Q: The target is inorganic pyrophosphatase, with this sequence: MQANDIPTGKDAPDKVNVFVEIPQGGSIKYEVDEETGALFVDRFLYTAMNYPFNYGFVCGTKGEDDDPLDIMILSSQPVQAGVILPSQPIGLLEMKDEGGIDTKIIAVPSAKIDPVFGQIKDVKDLPQVVRDKIKHFFDHMKELEPGKWVKTGEWKGSKEAREVISTAMKSNKK

The starting design is a 65-residue minibinder: SEELVEELVRMLGDPEAREIVRELAEKGQLNDRMLRFMIQFFAQNPDISELLLAIFRKMEEKAQQ

Computed backbone of the complex, before any changes:
């Protein structure tokens, strides 16, 4: 189970391999340990909130902070932690936190895996109630943690998400 | 199947959503696998069931092209 060795995929950035760290509905923040490759509990959320959708990272990417790109995956069913979920980017949500710029990729599973959610091609097609739920989660999830905060910004479409992924793939050189 | 279509229709409160689902089913655009996924999603996520309506509209647009 070598999460760190999994490539983004041959059809990236249109289709990307996502390592799922946190299932939809979860309140435990799991994180892959770089040294061991094992999935560790990082912390329990301080709020009563749960992740509204599955959450993890885009395999084979490296942002400017040397961590893989974060990604939220809207799917018909919750996906357990520790698995690879082939996904299609549909956009991104800009945000800042106490550590600076922290953009989140938004995706759905590939249409072969989830033929219902695979119909969604861009975050602009998501109902306002869904977009509001995602923003509300990120805006408040760190609120009770000392010294931590998040402020969400604008939504960008699937083209921008693919560009961000492509850049992060290049930064993650051998 | 007609049984799964009617189950999904009964779960939907919005008359527009019901009509679109029936039309998609009549046109062969909803197979049983998709219907089961939709029914399961609605049962588990009633607060964002509007997302299914957005998906139905996308499927309807595609079917008319």
């Amino acid at each position: 189970m070598q999460a760190n060795d999994i490539p983004t995929g041959k059809d990236a950035p249109d289709k990307v391999n996502v390592f799922v760290e946190i299932p939809q509905g979860g309140s435990i923040k799991y994180e892959v340990d770089e040294e061991t490759g094992a999935l560790f509990v990082d912390r329990f959320l301080y709020t009563a909130m749960n992740y509204p959708f599955n959450y993890g990272f885009v395999c084979g990417t490296k942002g400017e902070d040397d961590d893989p790109l974060d990604i939220m995956i809207l799917s018909s069913q919750p996906v357990q932690a520790g698995v690879i979920l082939p996904s299609q980017p549909i956009g991104l949500l800009e945000m800042k936190d106490e550590g600076g710029i922290d953009t989140k990729i938004i995706a759905v599973p590939s249409a072969k895996i989830d033929p219902v959610f695979g119909q969604i091609k861009d975050v602009k097609d998501l109902p306002q109630v869904v977009r509001d739920k995602i923003k509300h989660f990120f805006d408040h999830m760190k609120e009770l943690e000392p010294g931590k905060w998040v402020k969400t910004g604008e939504w960008k479409g699937s083209k921008e998400a693919r560009e961000v992924i492509s850049t992060a793939m290049k930064s993650n050189k051998k | 199947s007609e049984e799964l279509v009617e189950e999904l229709v009964r779960m939907l409160g919005d008359p527009e959503a019901r009509e679109i689902v029936r039309e998609l089913a009549e046109k062969g655009q909803l197979n049983d696998r998709m219907l089961r996924f939709m029914i399961q999603f609605f049962a588990q996520n009633p607060d964002i069931s509007e997302l299914l309506l957005a998906i139905f509209r996308k499927m309807e647009e595609k079917a008319q092209q």

A: All structures and outcomes here are computer predictions based on a modelled interface, not measurements.

Q: The first step changes the binder's Gln40 to Met. What happens?

A: Computed binding goes down sharply. Gln40, on helix 3, hydrogen-bonds to the target's Gln77, and methionine is similar in length but lacks the amide. Losing that bond is a plausible cause, though the variant cannot be placed reliably on the target. The starting design remains the current lead.

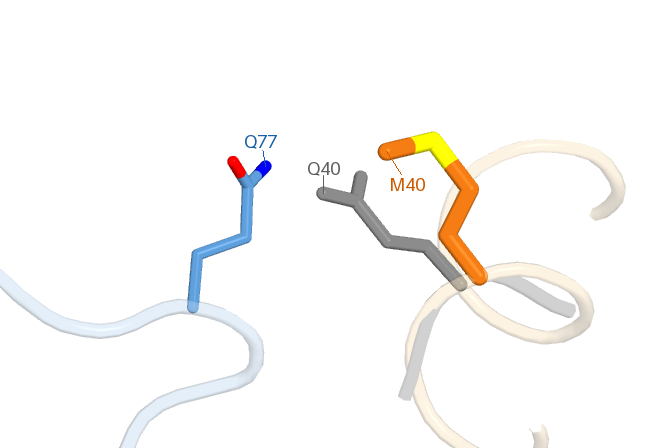
Gln40 to Met, overlaid on the earlier pose near Gln77, with the old side chain gray, the new one orange and target residues blue. Throughout, dashed lines are the polar contacts of just the one model drawn; the description keeps to bonds found in a majority of the models.

Q: What about Arg33 to Glu with Met38 to Phe?

A: The pair ranks far lower and is dropped. On helix 3, Arg33 hydrogen-bonds to the backbone of the target's Lys112 and Ile113, while Met38 rests against its Val116. Glutamate cannot donate those bonds and phenylalanine may crowd the valine, but the variant's pose is uncertain and either edit could be responsible.

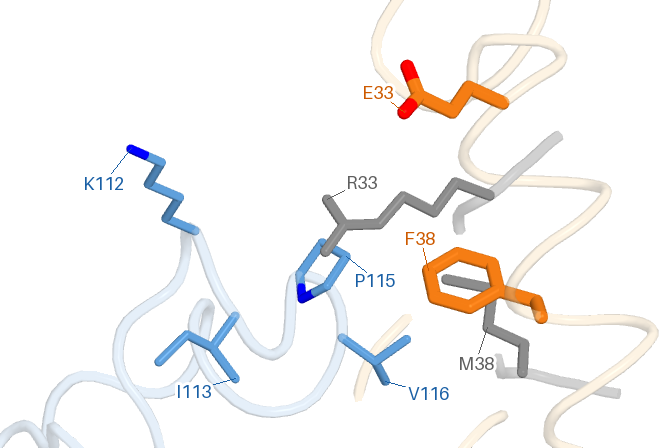
Arg33 to Glu and Met38 to Phe, with the target's Lys112, Ile113, Pro115 and Val116.

Q: And Ile55 to Asn with Lys58 to Tyr?

A: Predicted affinity falls steeply, so neither is kept. On helix 4, Ile55 nestles among the target's Val116, Phe117, Gln119 and Ile120, and Lys58 forms a salt bridge with its Asp125. No dependable pose emerges, but a polar asparagine seems a poor match for that largely greasy patch.

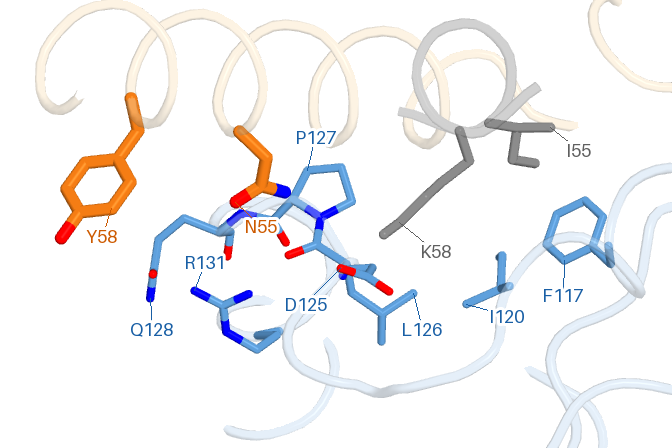
Ile55 to Asn and Lys58 to Tyr, overlaid on the earlier pose near the target's Phe117, Ile120 and Asp125.

Q: How does Met38 to Tyr do with Asp47 to Lys?

A: It is computed to be strongly unfavorable, and the lead stands. Asp47, in the loop between helices 3 and 4, pairs with the target's Lys133, so lysine could turn attraction into repulsion. Tyrosine also brings bulk beside the target's Val116. With the binding mode unresolved, both explanations are tentative.

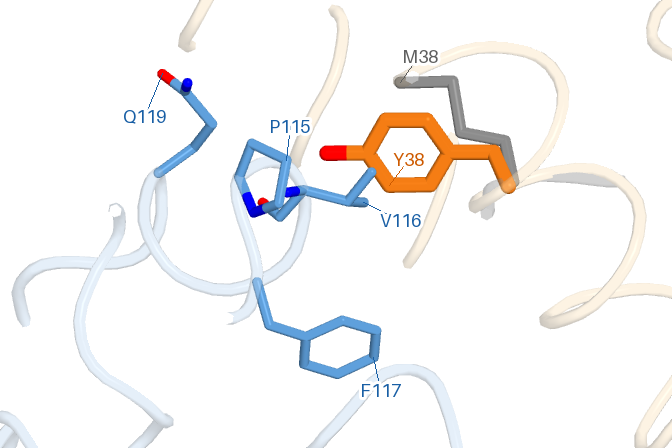
Met38 to Tyr, overlaid on the earlier pose near the target's Pro115, Val116 and Phe117.

Q: What comes of Phe37 to Ser and Met59 to Tyr?

A: Predicted binding is much weaker, and both are discarded. Phe37 on helix 3 covers the target's Ser76, Pro115 and Val116, while Met59 on helix 4 touches its Gln119. Tiny serine probably leaves a gap, but the variant has no trustworthy placement and tyrosine may share the blame.

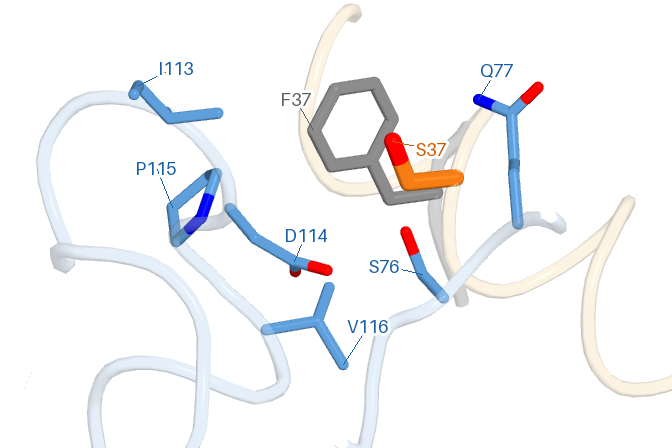
Phe37 to Ser, with the target's Ser76, Pro115 and Val116.

Q: And Leu51 to Asn alone?

A: Computed binding drops heavily, so leucine stays. From helix 4, Leu51 lies against the target's Phe117, Pro127 and Val130. The variant's pose is unclear, but asparagine is close to leucine in size, which suggests that this site needs a nonpolar side chain.

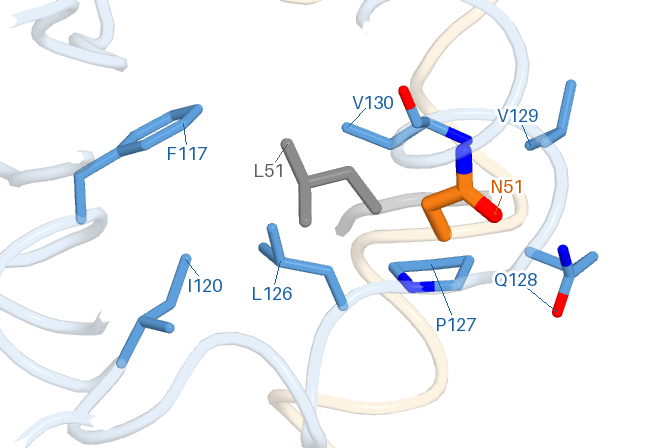
Leu51 to Asn, overlaid on the earlier pose near the target's Phe117, Pro127 and Val130.

Q: What does Glu50 to Gln do?

A: It ranks about level, and the lead is unchanged. Both side chains reach from helix 4 to the target's Pro127 and Val129. Those neighbors are uncharged, so the negative charge apparently matters little.

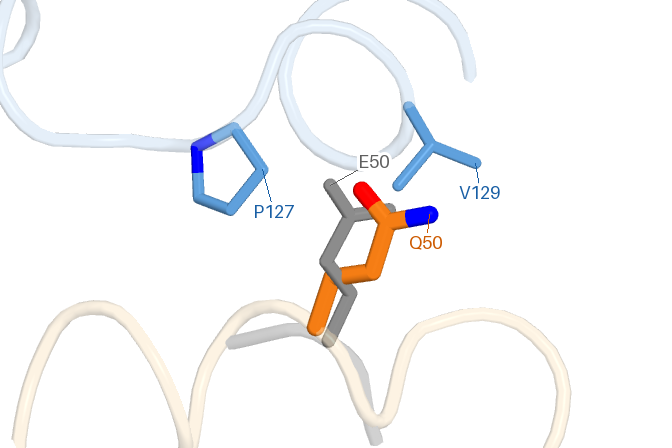
Glu50 to Gln, with the target's Pro127 and Val129.

Q: How about Phe41 to Gln with Ile48 to Ser?

A: Predicted affinity falls a long way, and neither carries forward. Phe41 on helix 3 meets the target's Ser76 and Phe117, and Ile48 in the loop meets its Phe53 and Val130. Making both polar probably strips away hydrophobic contact, although the model cannot settle on a pose and their shares are unknown.

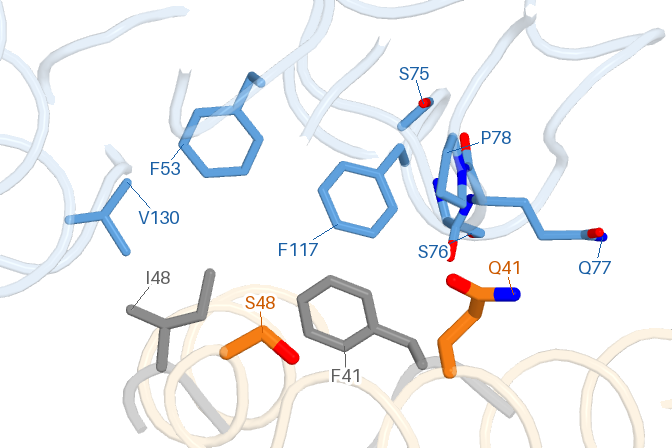
Phe41 to Gln and Ile48 to Ser, overlaid on the earlier pose near the target's Phe53, Ser76, Phe117 and Val130.

Q: And Asp47 to Asn with Leu52 to Gln?

A: This variant ranks far below the lead and is set aside. Asparagine keeps aspartate's shape but lacks the charge that attracts the target's Lys133. Leu52 only grazes the target's Val116, so it may instead support the binder's fold. The pose is too uncertain to tell these effects apart.

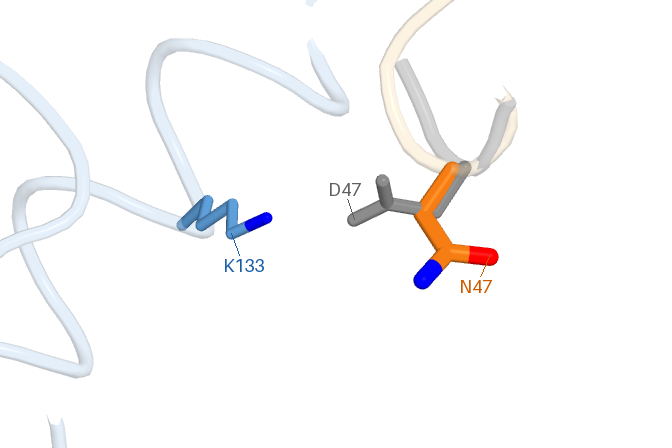
Asp47 to Asn, overlaid on the earlier pose near the target's Lys133.

Q: What happens with Arg33 to Gln and Phe37 to Leu?

A: Computed binding goes up, making this the current lead. Gln33 gives up arginine's backbone hydrogen bonds but still touches the target's Pro115, so those bonds appear dispensable. Leu37 keeps the contacts with the target's Ser76, Pro115 and Val116 and adds Gln77. A smaller hydrophobic group may fit better here, but neither edit can be credited alone.

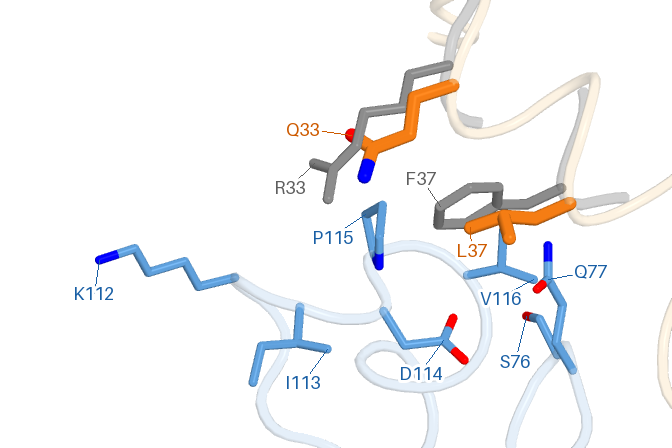
Phe37 to Leu and Arg33 to Gln, with the target's Ser76, Gln77, Ile113, Pro115 and Val116.

Q: On that design, what does Asp47 to Gln do?

A: Predicted binding is weaker, so aspartate stays. The salt bridge to the target's Lys133 disappears, and glutamine finds no lasting contact to replace it. As a single edit, this points to the value of the negative charge, in line with the lysine and asparagine variants.

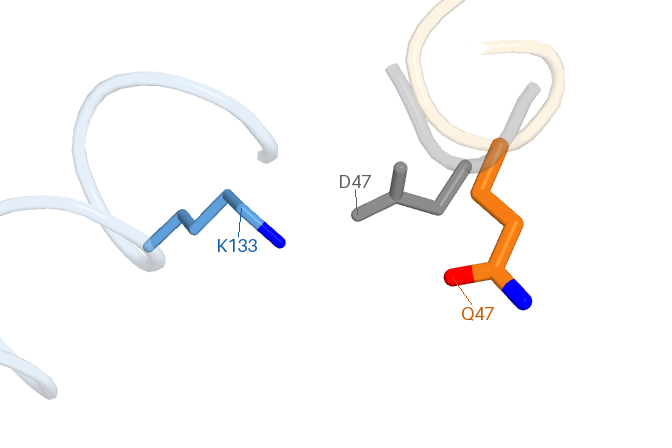
Asp47 to Gln, with the target's Lys133.

Q: And Lys58 to Ile?

A: Predicted affinity rises, and the variant becomes the current lead. The salt bridge with the target's Asp125 is lost, but isoleucine still touches that residue and also reaches Gln119 and Ile120. Extending the hydrophobic patch beside the binder's Ile55 seems worth more than the charge pair.

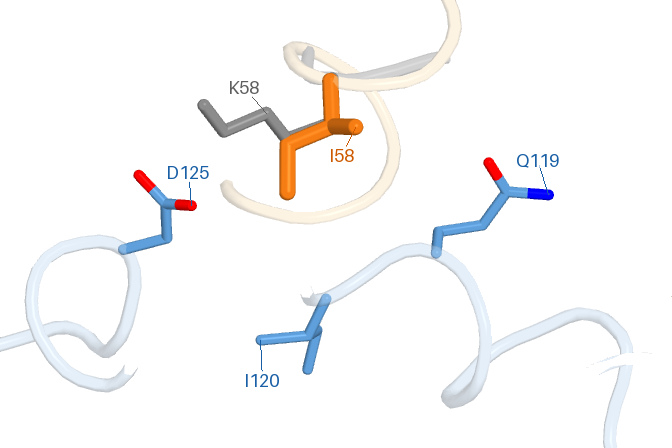
Lys58 to Ile, with the target's Gln119, Ile120 and Asp125.

Q: What about Met34 to Ile with Gln40 to His?

A: The combination is computed to be very unfavorable and is dropped. Ile34, on helix 3, touches the target's Pro115 and Val116 just as methionine does. His40 stays against the target's Gln77 but loses the hydrogen bond. That echoes the first step, though isoleucine's branched shape could also contribute.

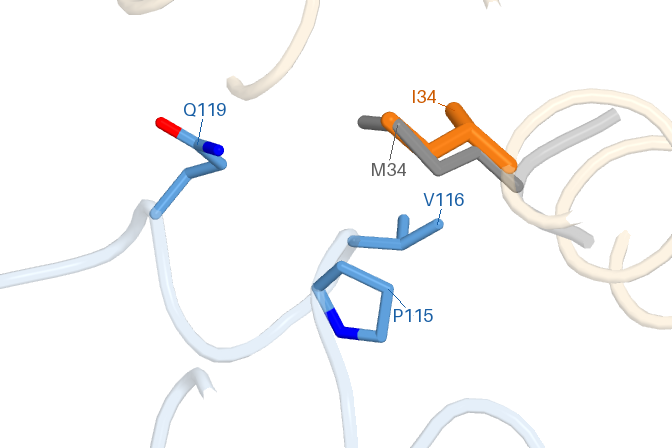
Met34 to Ile, with the target's Pro115, Val116 and Gln119.

Q: And Met34 to Gln?

A: Computed binding hardly moves, and the lead keeps methionine. Glutamine preserves the contacts with the target's Pro115 and Val116 and adds a hydrogen bond to the Pro115 backbone. That bond may merely repay the cost of taking an amide out of water.

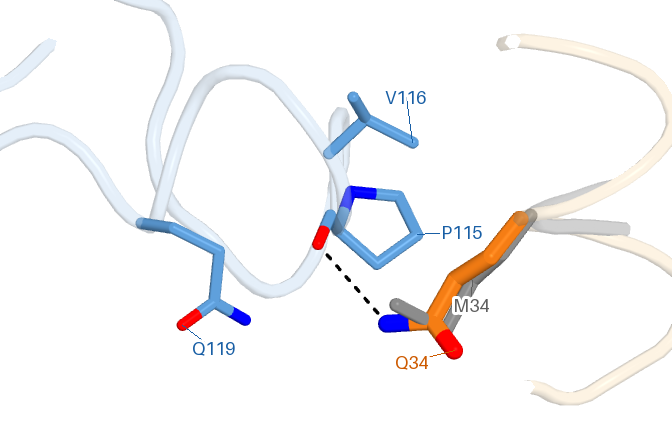
Met34 to Gln, with the target's Pro115, Val116 and Gln119.

Q: How do Leu37 to Gln and Asp47 to Trp fare?

A: They rank much lower, and neither is retained. Gln37 holds on to the target's Pro115 and Val116 but loses Ser76 and Gln77. Trp47 leans on the target's Lys133 without forming a salt bridge. Both losses probably count.

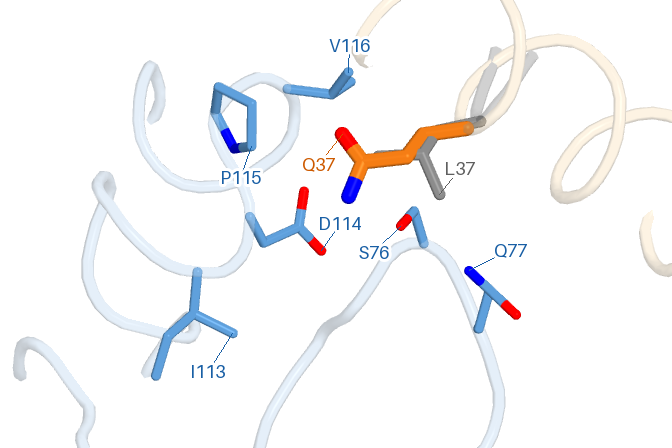
Leu37 to Gln, with the target's Ser76, Gln77, Pro115 and Val116.

Q: What does Ile48 to Leu do?

A: Predicted binding is stronger, and this is now the current lead. In the preceding lead, Ile48 touches the target's Phe53, Val129 and Val130. Leucine keeps only Phe53, and the binder's Leu51 loses the target's Pro127. The contacts don't explain the gain; leucine may simply suit the loop's shape better.

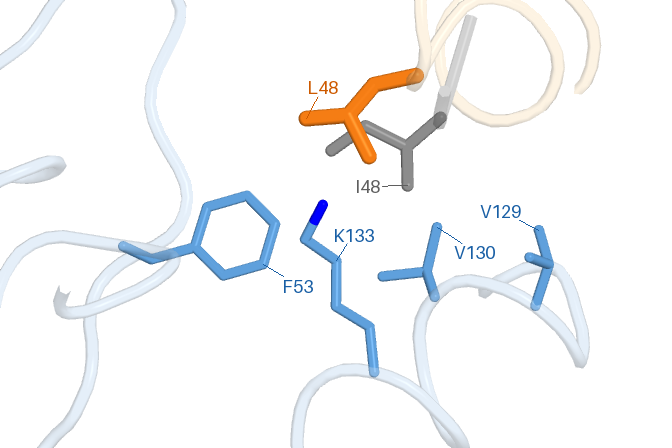
Ile48 to Leu, with the target's Phe53, Val129 and Val130.

Q: And Met34 to Phe?

A: Computed binding goes down markedly, so methionine stays. The ring still meets the target's Pro115 and Val116, but the binder's Gln33 loses its contact with Pro115. Since glutamine is tolerated here, the position seems to prefer a slim, flexible side chain to a rigid, bulky one.

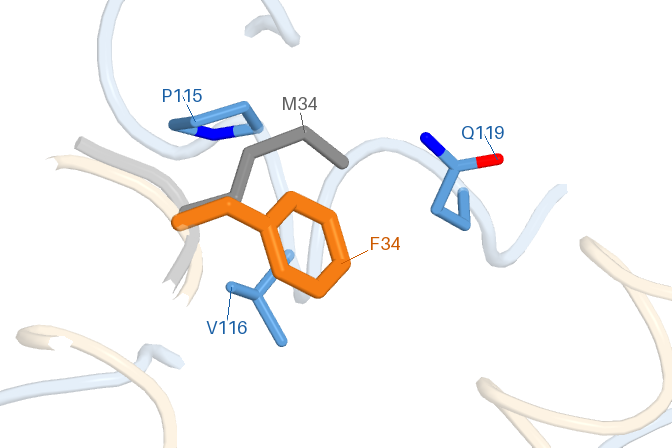
Met34 to Phe, with the target's Pro115, Val116 and Gln119.

Q: What about Phe42 to Gln with Gln44 to Arg?

A: The pair ranks higher and takes over as the current lead. On helix 3, Gln44 only brushes the target's Pro78, whereas the longer arginine lies against it. Position 42 makes no lasting target contact with either side chain. The Pro78 contact may explain the gain, but an indirect effect from Gln42 is also possible.

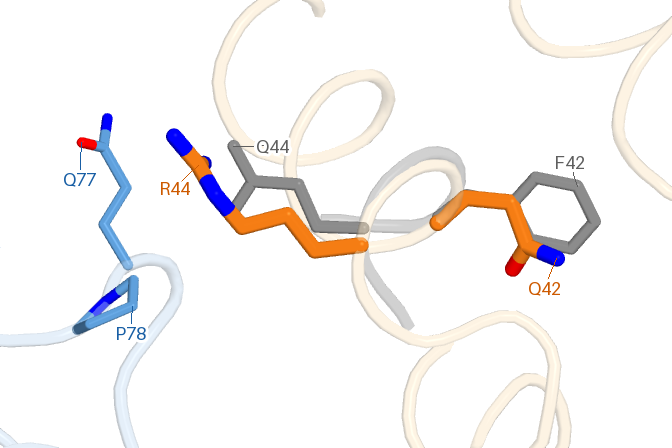
Gln44 to Arg and Phe42 to Gln, with the target's Gln77 and Pro78.

Q: Which design comes out best overall?

A: That last one, which ranks far above the start and has a confidently predicted interface. It carries Arg33 to Gln, Phe37 to Leu, Phe42 to Gln, Gln44 to Arg, Ile48 to Leu and Lys58 to Ile.

Its sequence is: SEELVEELVRMLGDPEAREIVRELAEKGQLNDQMLRLMIQFQARNPDLSELLLAIFRIMEEKAQQ

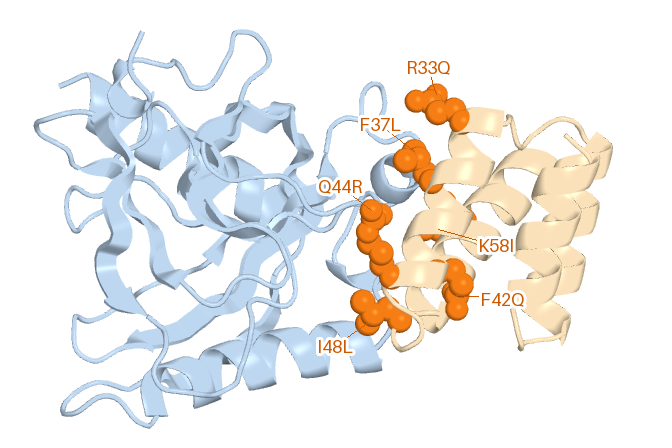
The final complex, with the target pale blue, the binder pale orange and side chains that differ from the start as orange spheres.

Q: So what does this target want from a binder?

A: The predictions favor a broad hydrophobic face across helices 3 and 4. The binder's Leu37, Met38, Phe41, Leu48, Leu51, Ile55 and Ile58 cover the target's Phe53, Pro115, Val116, Phe117, Ile120 and Val130. Single edits support nonpolar Leu51, leucine at 48 and isoleucine at 58, while the case for the others rests on contacts and paired edits.

They also favor two polar anchors: Gln40 hydrogen-bonding to the target's Gln77, and negatively charged Asp47 pairing with its Lys133. Around the edge, Arg44 meets the target's Pro78, and Asn45 and Lys62 hydrogen-bond to its Gln24 and Gln119, though none of these is tested alone. Position 34 accepts flexible methionine or glutamine, and position 50 glutamate or glutamine.

The predictions argue against polar residues in the hydrophobic center, losing either anchor, and aromatic rings at 34 or, less certainly, at 38.